# Fitting a nanobody to an anti-sigma factor antagonist

A lone phenylalanine stood out on a mostly polar patch of the target, an anti-sigma factor antagonist. It sat in a loop just past a glutamate-rich helix, with a strand nearby. All structures and binding outcomes described here were computed, and none was measured.

Target sequence: MISHLTQGSLCAHYKGRKMLAEIRQREGIIVIRPTGRMIGAANAELRQQITEELEEHFEAPKVLFNLEAVTRMDSSGLGTLVSAHVTTSRKGGRTALVNAGAHIRNLLVLGRLMTVFETYETEDEAVLAMTAE

Starting nanobody: QVQLQESGGGLVQAGGSLRLSCAASGSTFGIDRMGWYRQAPGKEREFVATIYRDGSAGYADSVKGRFTISRDNAKNTVYLQMNSLKPEDTAVYYCAVVVPLDSGGYYYQRYWGQGTQVTVSS

Structure prediction before any mutation:
Amino acid sequence: MISHLTQGSLCAHYKGRKMLAEIRQREGIIVIRPTGRMIGAANAELRQQITEELEEHFEAPKVLFNLEAVTRMDSSGLGTLVSAHVTTSRKGGRTALVNAGAHIRNLLVLGRLMTVFETYETEDEAVLAMTAE
Amino acid sequence: QVQLQESGGGLVQAGGSLRLSCAASGSTFGIDRMGWYRQAPGKEREFVATIYRDGSAGYADSVKGRFTISRDNAKNTVYLQMNSLKPEDTAVYYCAVVVPLDSGGYYYQRYWGQGTQVTVSS
């Protein structure tokens, strides 16, 4: 995977399609919204982006994946979510998912990951639950 | 677009000090945080330090107590004071800034500098 553009671009990296995530902050929660296909080797750059984001948060980070724009996911894509969960948990934080479509939910069941992630139906529900400490 | 200009790298003996600077210009409204990464030959780029608008800062374990990050919000400039330098600190140091893309703070973008070389001789 090779960057073809200079500094500062979110969408400049080549990997056959765009796998970059939109990153937001909402009430102290890091909201990560990946777009497109989370399959195969395309996950490497996305995983690096997420890792760098999480390294910069030190006290019990609250991470919410909004999966509404994910069109395909395989075990590599699940690995990306698990990696973020592990990093977040080591820092004493929590990880949640919203808008996981049927295909993603099926992967979570098959991978025995339904109990690993907090899941909510909407971003509003997740934010309310994660800010109610 | 955000442009980053790094300076302050160079050659220094072990035990010495260097101060890196990085000035951000362009679309810099509301910079959320500024920081430093480094990359040694043959290794992946690694986190060094970051500082938020409110001055709160965090460090990688390998540099805690030796490096201090600070920022001048009026100049959109971040500094890294590196003391007690070791040969293991030899790397290209990259400035990184995270900037909101909208007034509501819903989308953030990371920008990277071109890097400045730090070489610590034993």
């Amino acid at each position: 995977m090779i960057s073809h553009l200079t500094q500062g671009s979110l969408c400049a990296h080549y990997k056959g399609r765009k796998m970059l995530a939109e990153i937001r902050q909402r009430e102290g929660i890091i909201v990560i919204r990946p777009t497109g296909r989370m399959i195969g080797a395309a996950n490497a750059e996305l995983r690096q982006q997420i890792t760098e984001e999480l390294e910069e948060h030190f006290e019990a980070p609250k991470v919410l994946f909004n999966l509404e724009a994910v069109t395909r996911m395989d075990s590599s894509g699940l690995g990306t979510l698990v990696s973020a969960h592990v990093t977040t948990s080591r820092k004493g934080g929590r990880t949640a998912l919203v808008n996981a479509g049927a295909h993603i939910r099926n992967l979570l069941v098959l991978g025995r990951l339904m109990t690993v992630f907090e899941t909510y139906e909407t971003e509003d529900e997740a934010v309310l639950a994660m800010t109610a400490e | 677009q955000v442009q980053l200009q790094e300076s302050g790298g160079g050659l220094v003996q072990a035990g010495g000090s260097l101060r890196l600077s990085c000035a951000a210009s362009g679309s810099t409204f509301g910079i959320d945080r500024m920081g430093w990464y480094r990359q040694a030959p043959g290794k992946e780029r690694e986190f060094v330090a970051t500082i938020y608008r409110d001055g709160s800062a965090g460090y990688a374990d390998s540099v805690k107590g030796r490096f201090t990050i600070s920022r001048d919000n009026a100049k959109n400039t971040v500094y890294l004071q590196m003391n007690s330098l070791k040969p293991e600190d030899t790397a290209v140091y990259y400035c990184a800034v995270v900037v909101p893309l909208d007034s509501g703070g819903y989308y953030y973008q990371r920008y990277w500098g071109q890097g400045t070389q730090v070489t610590v001789s034993s």

Residues are numbered sequentially along each chain, without an antibody scheme. In the starting model, the binder's framework, its CDR1 and CDR2 loops, and Arg110 of CDR3 met the target from Glu52 to that phenylalanine, Phe58. Another stretch of CDR3 lay along the target strand around Ile23. Each trial began from the best design so far, called the parent.

## Trial 1: G58M

G58M added a long side chain to CDR2, where the binder's Gly58 had only grazed the target's Phe58. The variant was predicted to bind far worse and was dropped. It could not be placed reliably on the target, perhaps because there was little room for a side chain here.

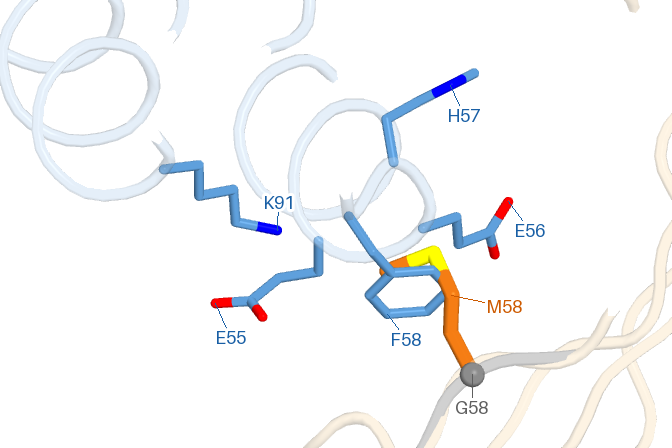
G58M overlaid on the parent's pose, with the old residue in gray, the new one in orange, and target residues including Glu56 and Phe58 in blue. Only one of the repeated predictions is pictured each time, with dashes for its possible hydrogen bonds; only those that persist from model to model count as bonds in the text.

## Trial 2: T50N, Y52W and R110I

In CDR2, Thr50 had rested against the target's Glu56 and Phe58, and Tyr52 had hydrogen-bonded to the Glu56 backbone. In CDR3, Arg110 had formed salt bridges with the target's Glu53 and Glu56. Replacing all three was expected to hurt badly, so the parent stayed. No dependable binding arrangement emerged. Losing a positive charge beside the acidic helix was a plausible cause, though no replacement was isolated.

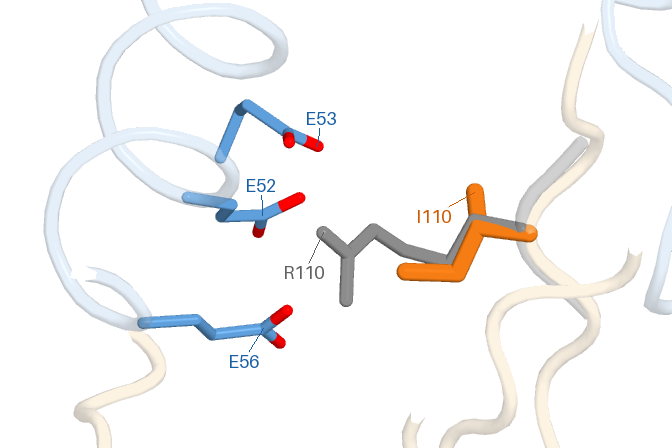
R110I superimposed on the parent's pose, near the target's Glu52, Glu53 and Glu56.

## Trial 3: R33E

R33E reversed the charge of Arg33 in CDR1, another salt-bridge partner of the target's Glu53 and Glu56. This variant came out far behind in the prediction and was discarded. Its position on the target was uncertain, but a glutamate facing other glutamates would probably turn attraction into repulsion.

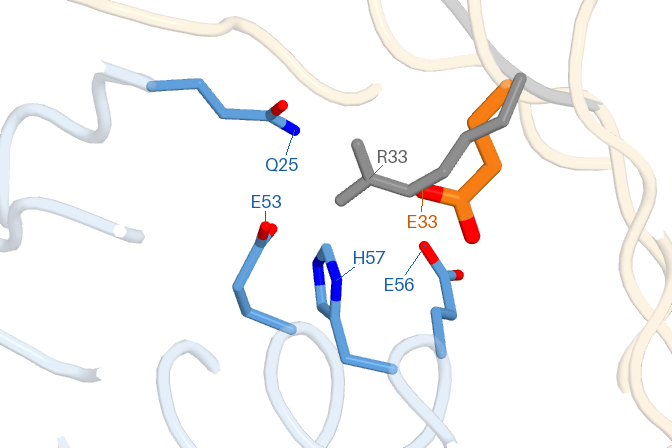
R33E laid onto the parent's pose beside the target's Glu53 and Glu56.

## Trial 4: Y108M

Methionine replaced Tyr108 of CDR3, which had leaned on the target's Gln25 and shared a backbone hydrogen bond with Ile23. The replacement was predicted to strengthen binding, and the variant became the parent. Met108 kept both contacts, while the binder's Tyr106 gained a backbone hydrogen bond with Gln25. A slimmer, more flexible side chain may have let the loop settle along the target strand.

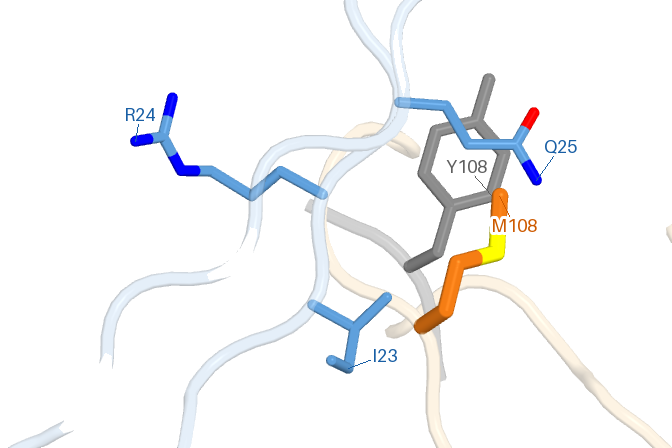
Y108M beside the target's Ile23, Arg24 and Gln25.

## Trial 5: T50P

Proline took the place of the binder's Thr50, which had sat against the target's Glu56 and Phe58. The result was expected to be a much weaker binder and was set aside. No convincing complex was modelled. Proline restricts the backbone and lacks an amide hydrogen, so it may have distorted the start of CDR2.

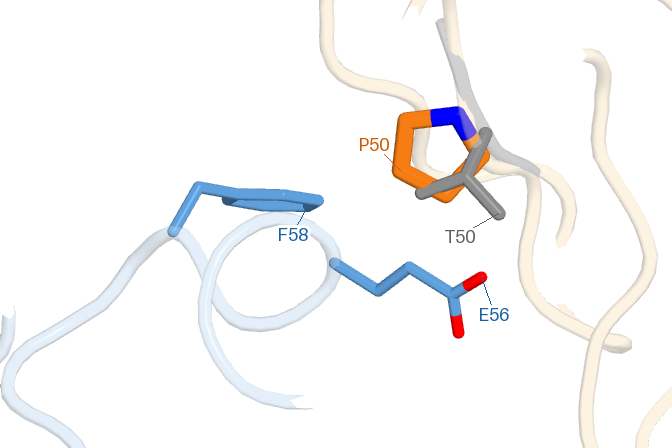
T50P with the target's Glu56 and Phe58.

## Trial 6: Y59W, Y106S and Y107F

Tyr59 in CDR2 had just brushed the target's Phe58. In CDR3, Tyr106 had touched the target's Arg26 and bonded to the Gln25 backbone, while Tyr107 had lain against Glu22 and Arg24. Together, the replacements came out ahead in the prediction, and all three were carried forward.

Trp59 still made only glancing contact, Ser106 kept the backbone bond but lost Arg26, and Phe107 covered the same residues as before. Backbone pairing does not directly involve the side chain, which may be why serine was tolerated. The contacts did not explain the gain.

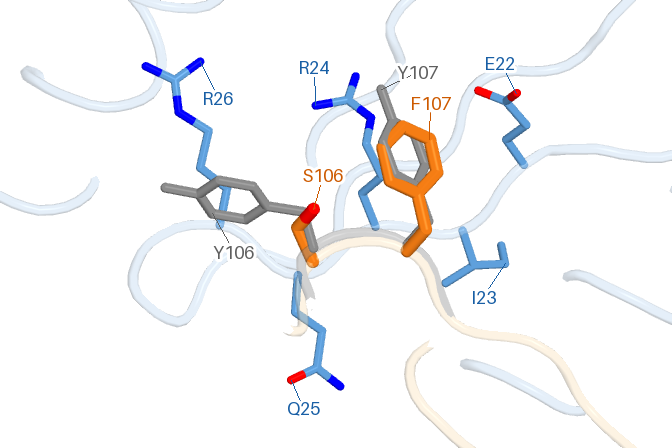
Y106S and Y107F along the target strand from Glu22 to Arg26.

## Trial 7: Y52F, S106G, R110Y and Y111R

The parent's Tyr52 had hydrogen-bonded to the target's Glu56 and His57, Ser106 had paired with the Gln25 backbone, and Arg110 had bridged Glu53 and Glu56. Tyr111, also in CDR3, had no consistent partner. With all four replaced, the nanobody was predicted to bind much worse, and the parent was retained. The complex could not be modelled with confidence. Losing the Tyr52 hydroxyl, loosening the loop with glycine or moving the arginine along the chain could each have contributed.

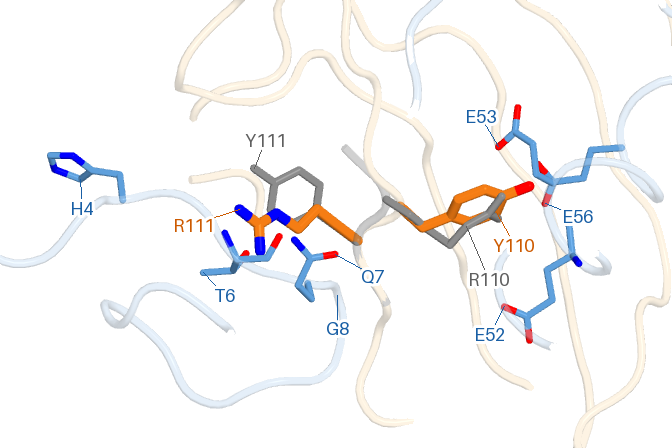
R110Y and Y111R overlaid on the parent's pose, with target residues including Gln7, Glu53 and Glu56.

## Trial 8: W59Y, F107Y and M108Y

Three binder positions returned to tyrosine. Trp59 had skimmed the target's Phe58, Phe107 had covered Glu22 and Arg24, and Met108 had nestled against Ile23 and Gln25. The reversal was predicted to weaken binding and was not kept. Tyr59 had no lasting contact, Tyr107 lost Arg24, and Tyr108 kept its backbone bond to Ile23 but no longer packed against that residue. A looser fit along the strand was a likely explanation.

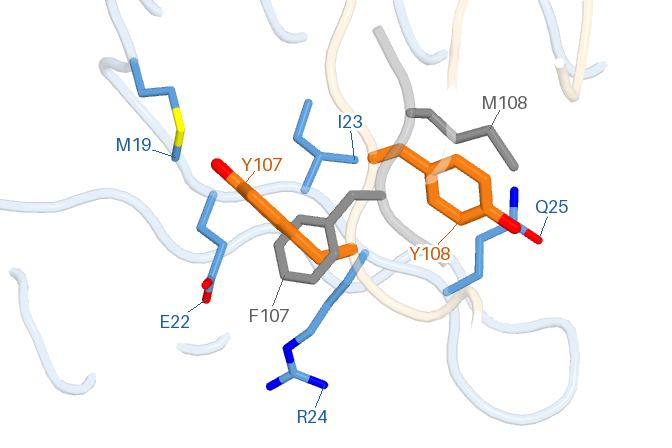
F107Y and M108Y with target residues including Glu22, Ile23 and Arg24.

## Trial 9: R33Y

Tyrosine replaced the binder's Arg33, which had been salt-bridged to the target's Glu53 and Glu56. This was expected to hurt severely, leaving the parent in place. The variant found no clear placement. Since a neutral residue and an acidic one had both fared poorly here, the positive charge itself probably mattered.

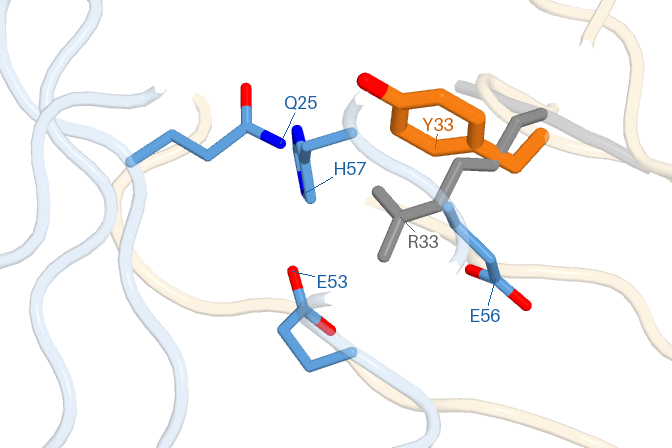
R33Y superimposed on the parent's pose, near the target's Glu53, Glu56 and His57.

## Trial 10: R33E, G58T and S106H

Each CDR received a replacement. Arg33 had paired with the target's Glu53 and Glu56, Gly58 had scarcely reached Phe58, and Ser106 had bonded to the Gln25 backbone. In the prediction, the combination came out far behind, and it was dropped. No trustworthy contacts could be assigned. The charge reversal may have been enough, as in trial 3, so little could be inferred about the other two replacements.

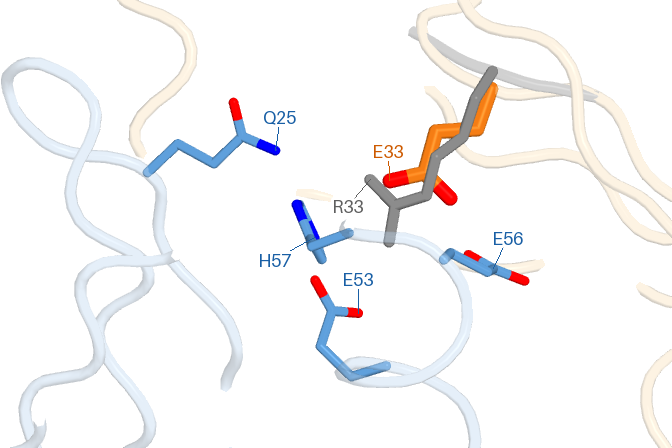
R33E on the parent's pose, among the target's Gln25, Glu53, Glu56 and His57.

## Trial 11: D32S, T50S, F107S and R110H

Asp32 in CDR1 had lightly touched the target's Gln25. The binder's Thr50 had met Glu56 and Phe58, its Phe107 had met Glu22 and Arg24, and its Arg110 had bridged Glu53 and Glu56. The variant was expected to be a far weaker binder and went no further. Its binding geometry was unresolved. Histidine is shorter than arginine and mostly uncharged at neutral pH, making R110H a suspect, although shrinking Phe107 could also have cost packing.

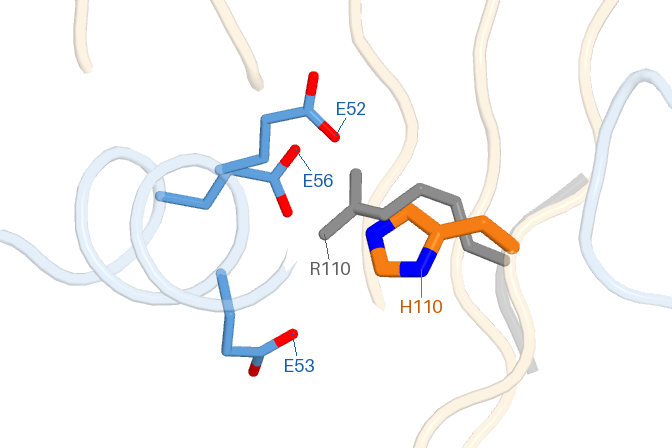
R110H laid onto the parent's pose beside the target's Glu52, Glu53 and Glu56.

## Trial 12: G58M

G58M was now made in the updated parent, whose Gly58 still only grazed the target's Phe58. Again it was predicted to weaken binding sharply and was discarded. As before, no reliable complex emerged, suggesting that the intervening changes had not made room for methionine.

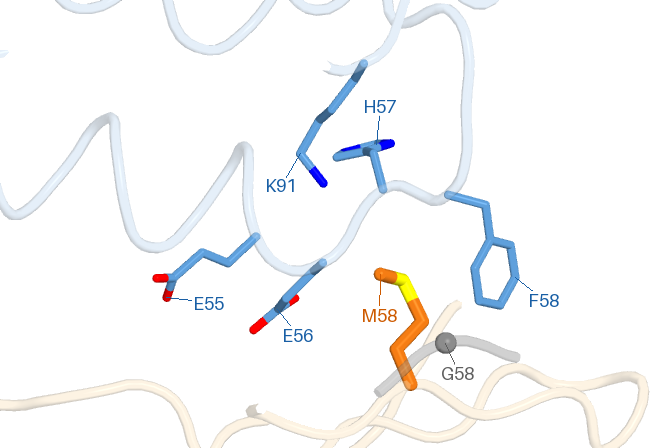
G58M with target residues including Glu56, His57 and Phe58.

## Trial 13: T50S

T50S removed a methyl group from the binder's Thr50, which had contacted the target's Glu56 and Phe58. Predicted binding was essentially unchanged, and the parent kept its threonine. Ser50 touched only Glu56, while the binder's Tyr52 picked up contact with Phe58, possibly compensating. T50S alone was therefore unlikely to explain trial 11.

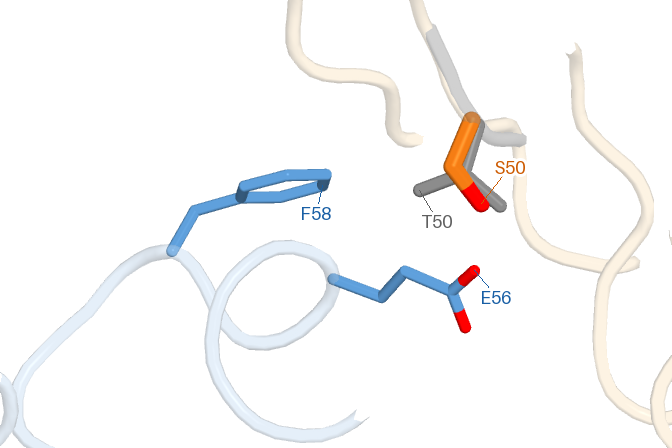
T50S next to the target's Glu56 and Phe58.

## Trial 14: L101S, S106Y, F107V and Q109L

All four replacements fell in CDR3. Leu101 had lacked a regular partner, Ser106 had bonded to the target's Gln25 backbone, Phe107 had rested on Glu22 and Arg24, and Gln109 had brushed Gln7. The set was expected to help, and this variant became the parent.

Tyr106 kept the backbone bond and lay against the target's Arg24 and Arg26, whose flat, charged ends suit an aromatic ring. Val107 preserved the contacts of Phe107, while Ser101 and Leu109 made no steady ones. The added packing and valine's preference for extended backbones were plausible reasons, but neither was tested alone.

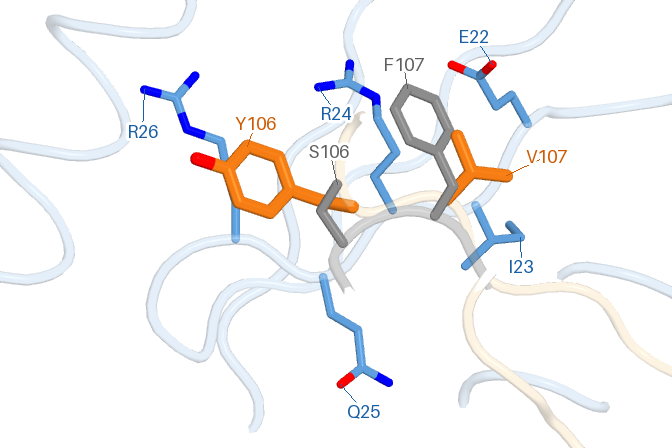
S106Y and F107V along the target's Glu22 to Arg26, with the old binder overlaid on the new pose.

## Trial 15: G58N

Asparagine, a modest polar residue, replaced the binder's Gly58 at its faint contact with the target's Phe58. The variant was predicted to bind far worse and was not adopted. Asn58 did press against Phe58, but the nanobody shifted, and its Phe47 and Thr50 both lost contact with that ring. The new side chain seemed to displace more useful packing.

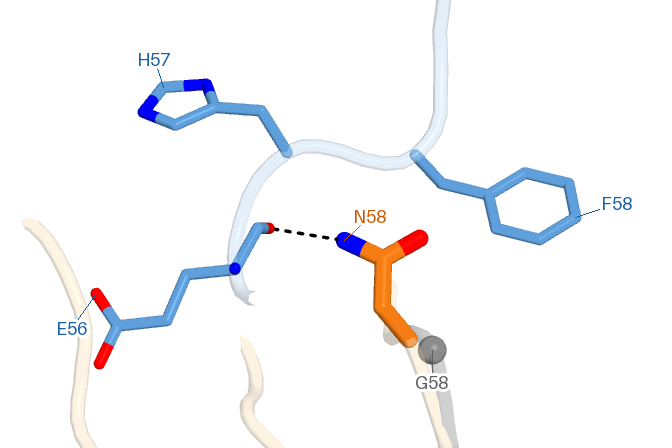
G58N beside the target's Glu56, His57 and Phe58.

## The final design

The best design came from trial 14 and was expected to be a much stronger binder than the start. It carried Y59W, L101S, Y107V, Y108M and Q109L, with position 106 back at its original tyrosine.

Final nanobody: QVQLQESGGGLVQAGGSLRLSCAASGSTFGIDRMGWYRQAPGKEREFVATIYRDGSAGWADSVKGRFTISRDNAKNTVYLQMNSLKPEDTAVYYCAVVVPSDSGGYVMLRYWGQGTQVTVSS

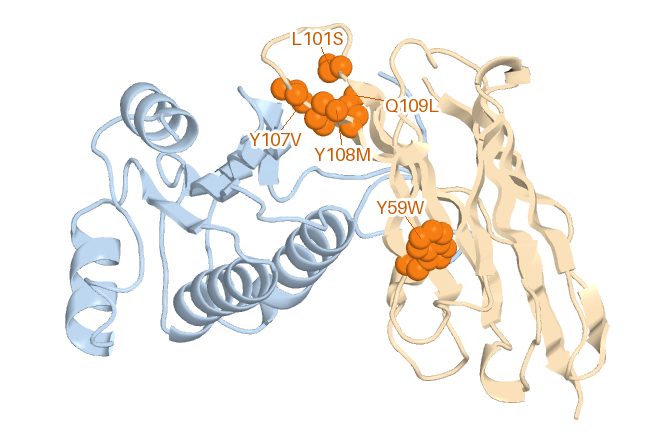
The whole final complex, with the target in pale blue, the binder in pale orange and side chains that differ from the start as orange spheres.

## What this target wants from a binder

At the acidic helix, the predictions favored keeping the binder's Arg33 and Arg110 opposite the target's Glu53 and Glu56. The evidence was firmer for Arg33, because Arg110 was never replaced alone. Framework residues Tyr37, Arg45, Phe47 and Trp112 also met this helix but went untested.

Around the target's Phe58, the predictions favored glycine at binder position 58 and a small hydroxyl-bearing residue, threonine or serine, at 50. The binder's Tyr52 supplied hydrogen bonds and packing, though its contribution was never isolated.

Along the target strand, they favored backbone pairing through binder positions 106 and 108, with methionine preferred to tyrosine at 108. The best combination had an aromatic residue at 106 and a compact hydrophobic one at 107.

The changes to avoid, by these predictions, were removing either glutamate-bridging CDR arginine, putting proline at 50 and adding a side chain at 58.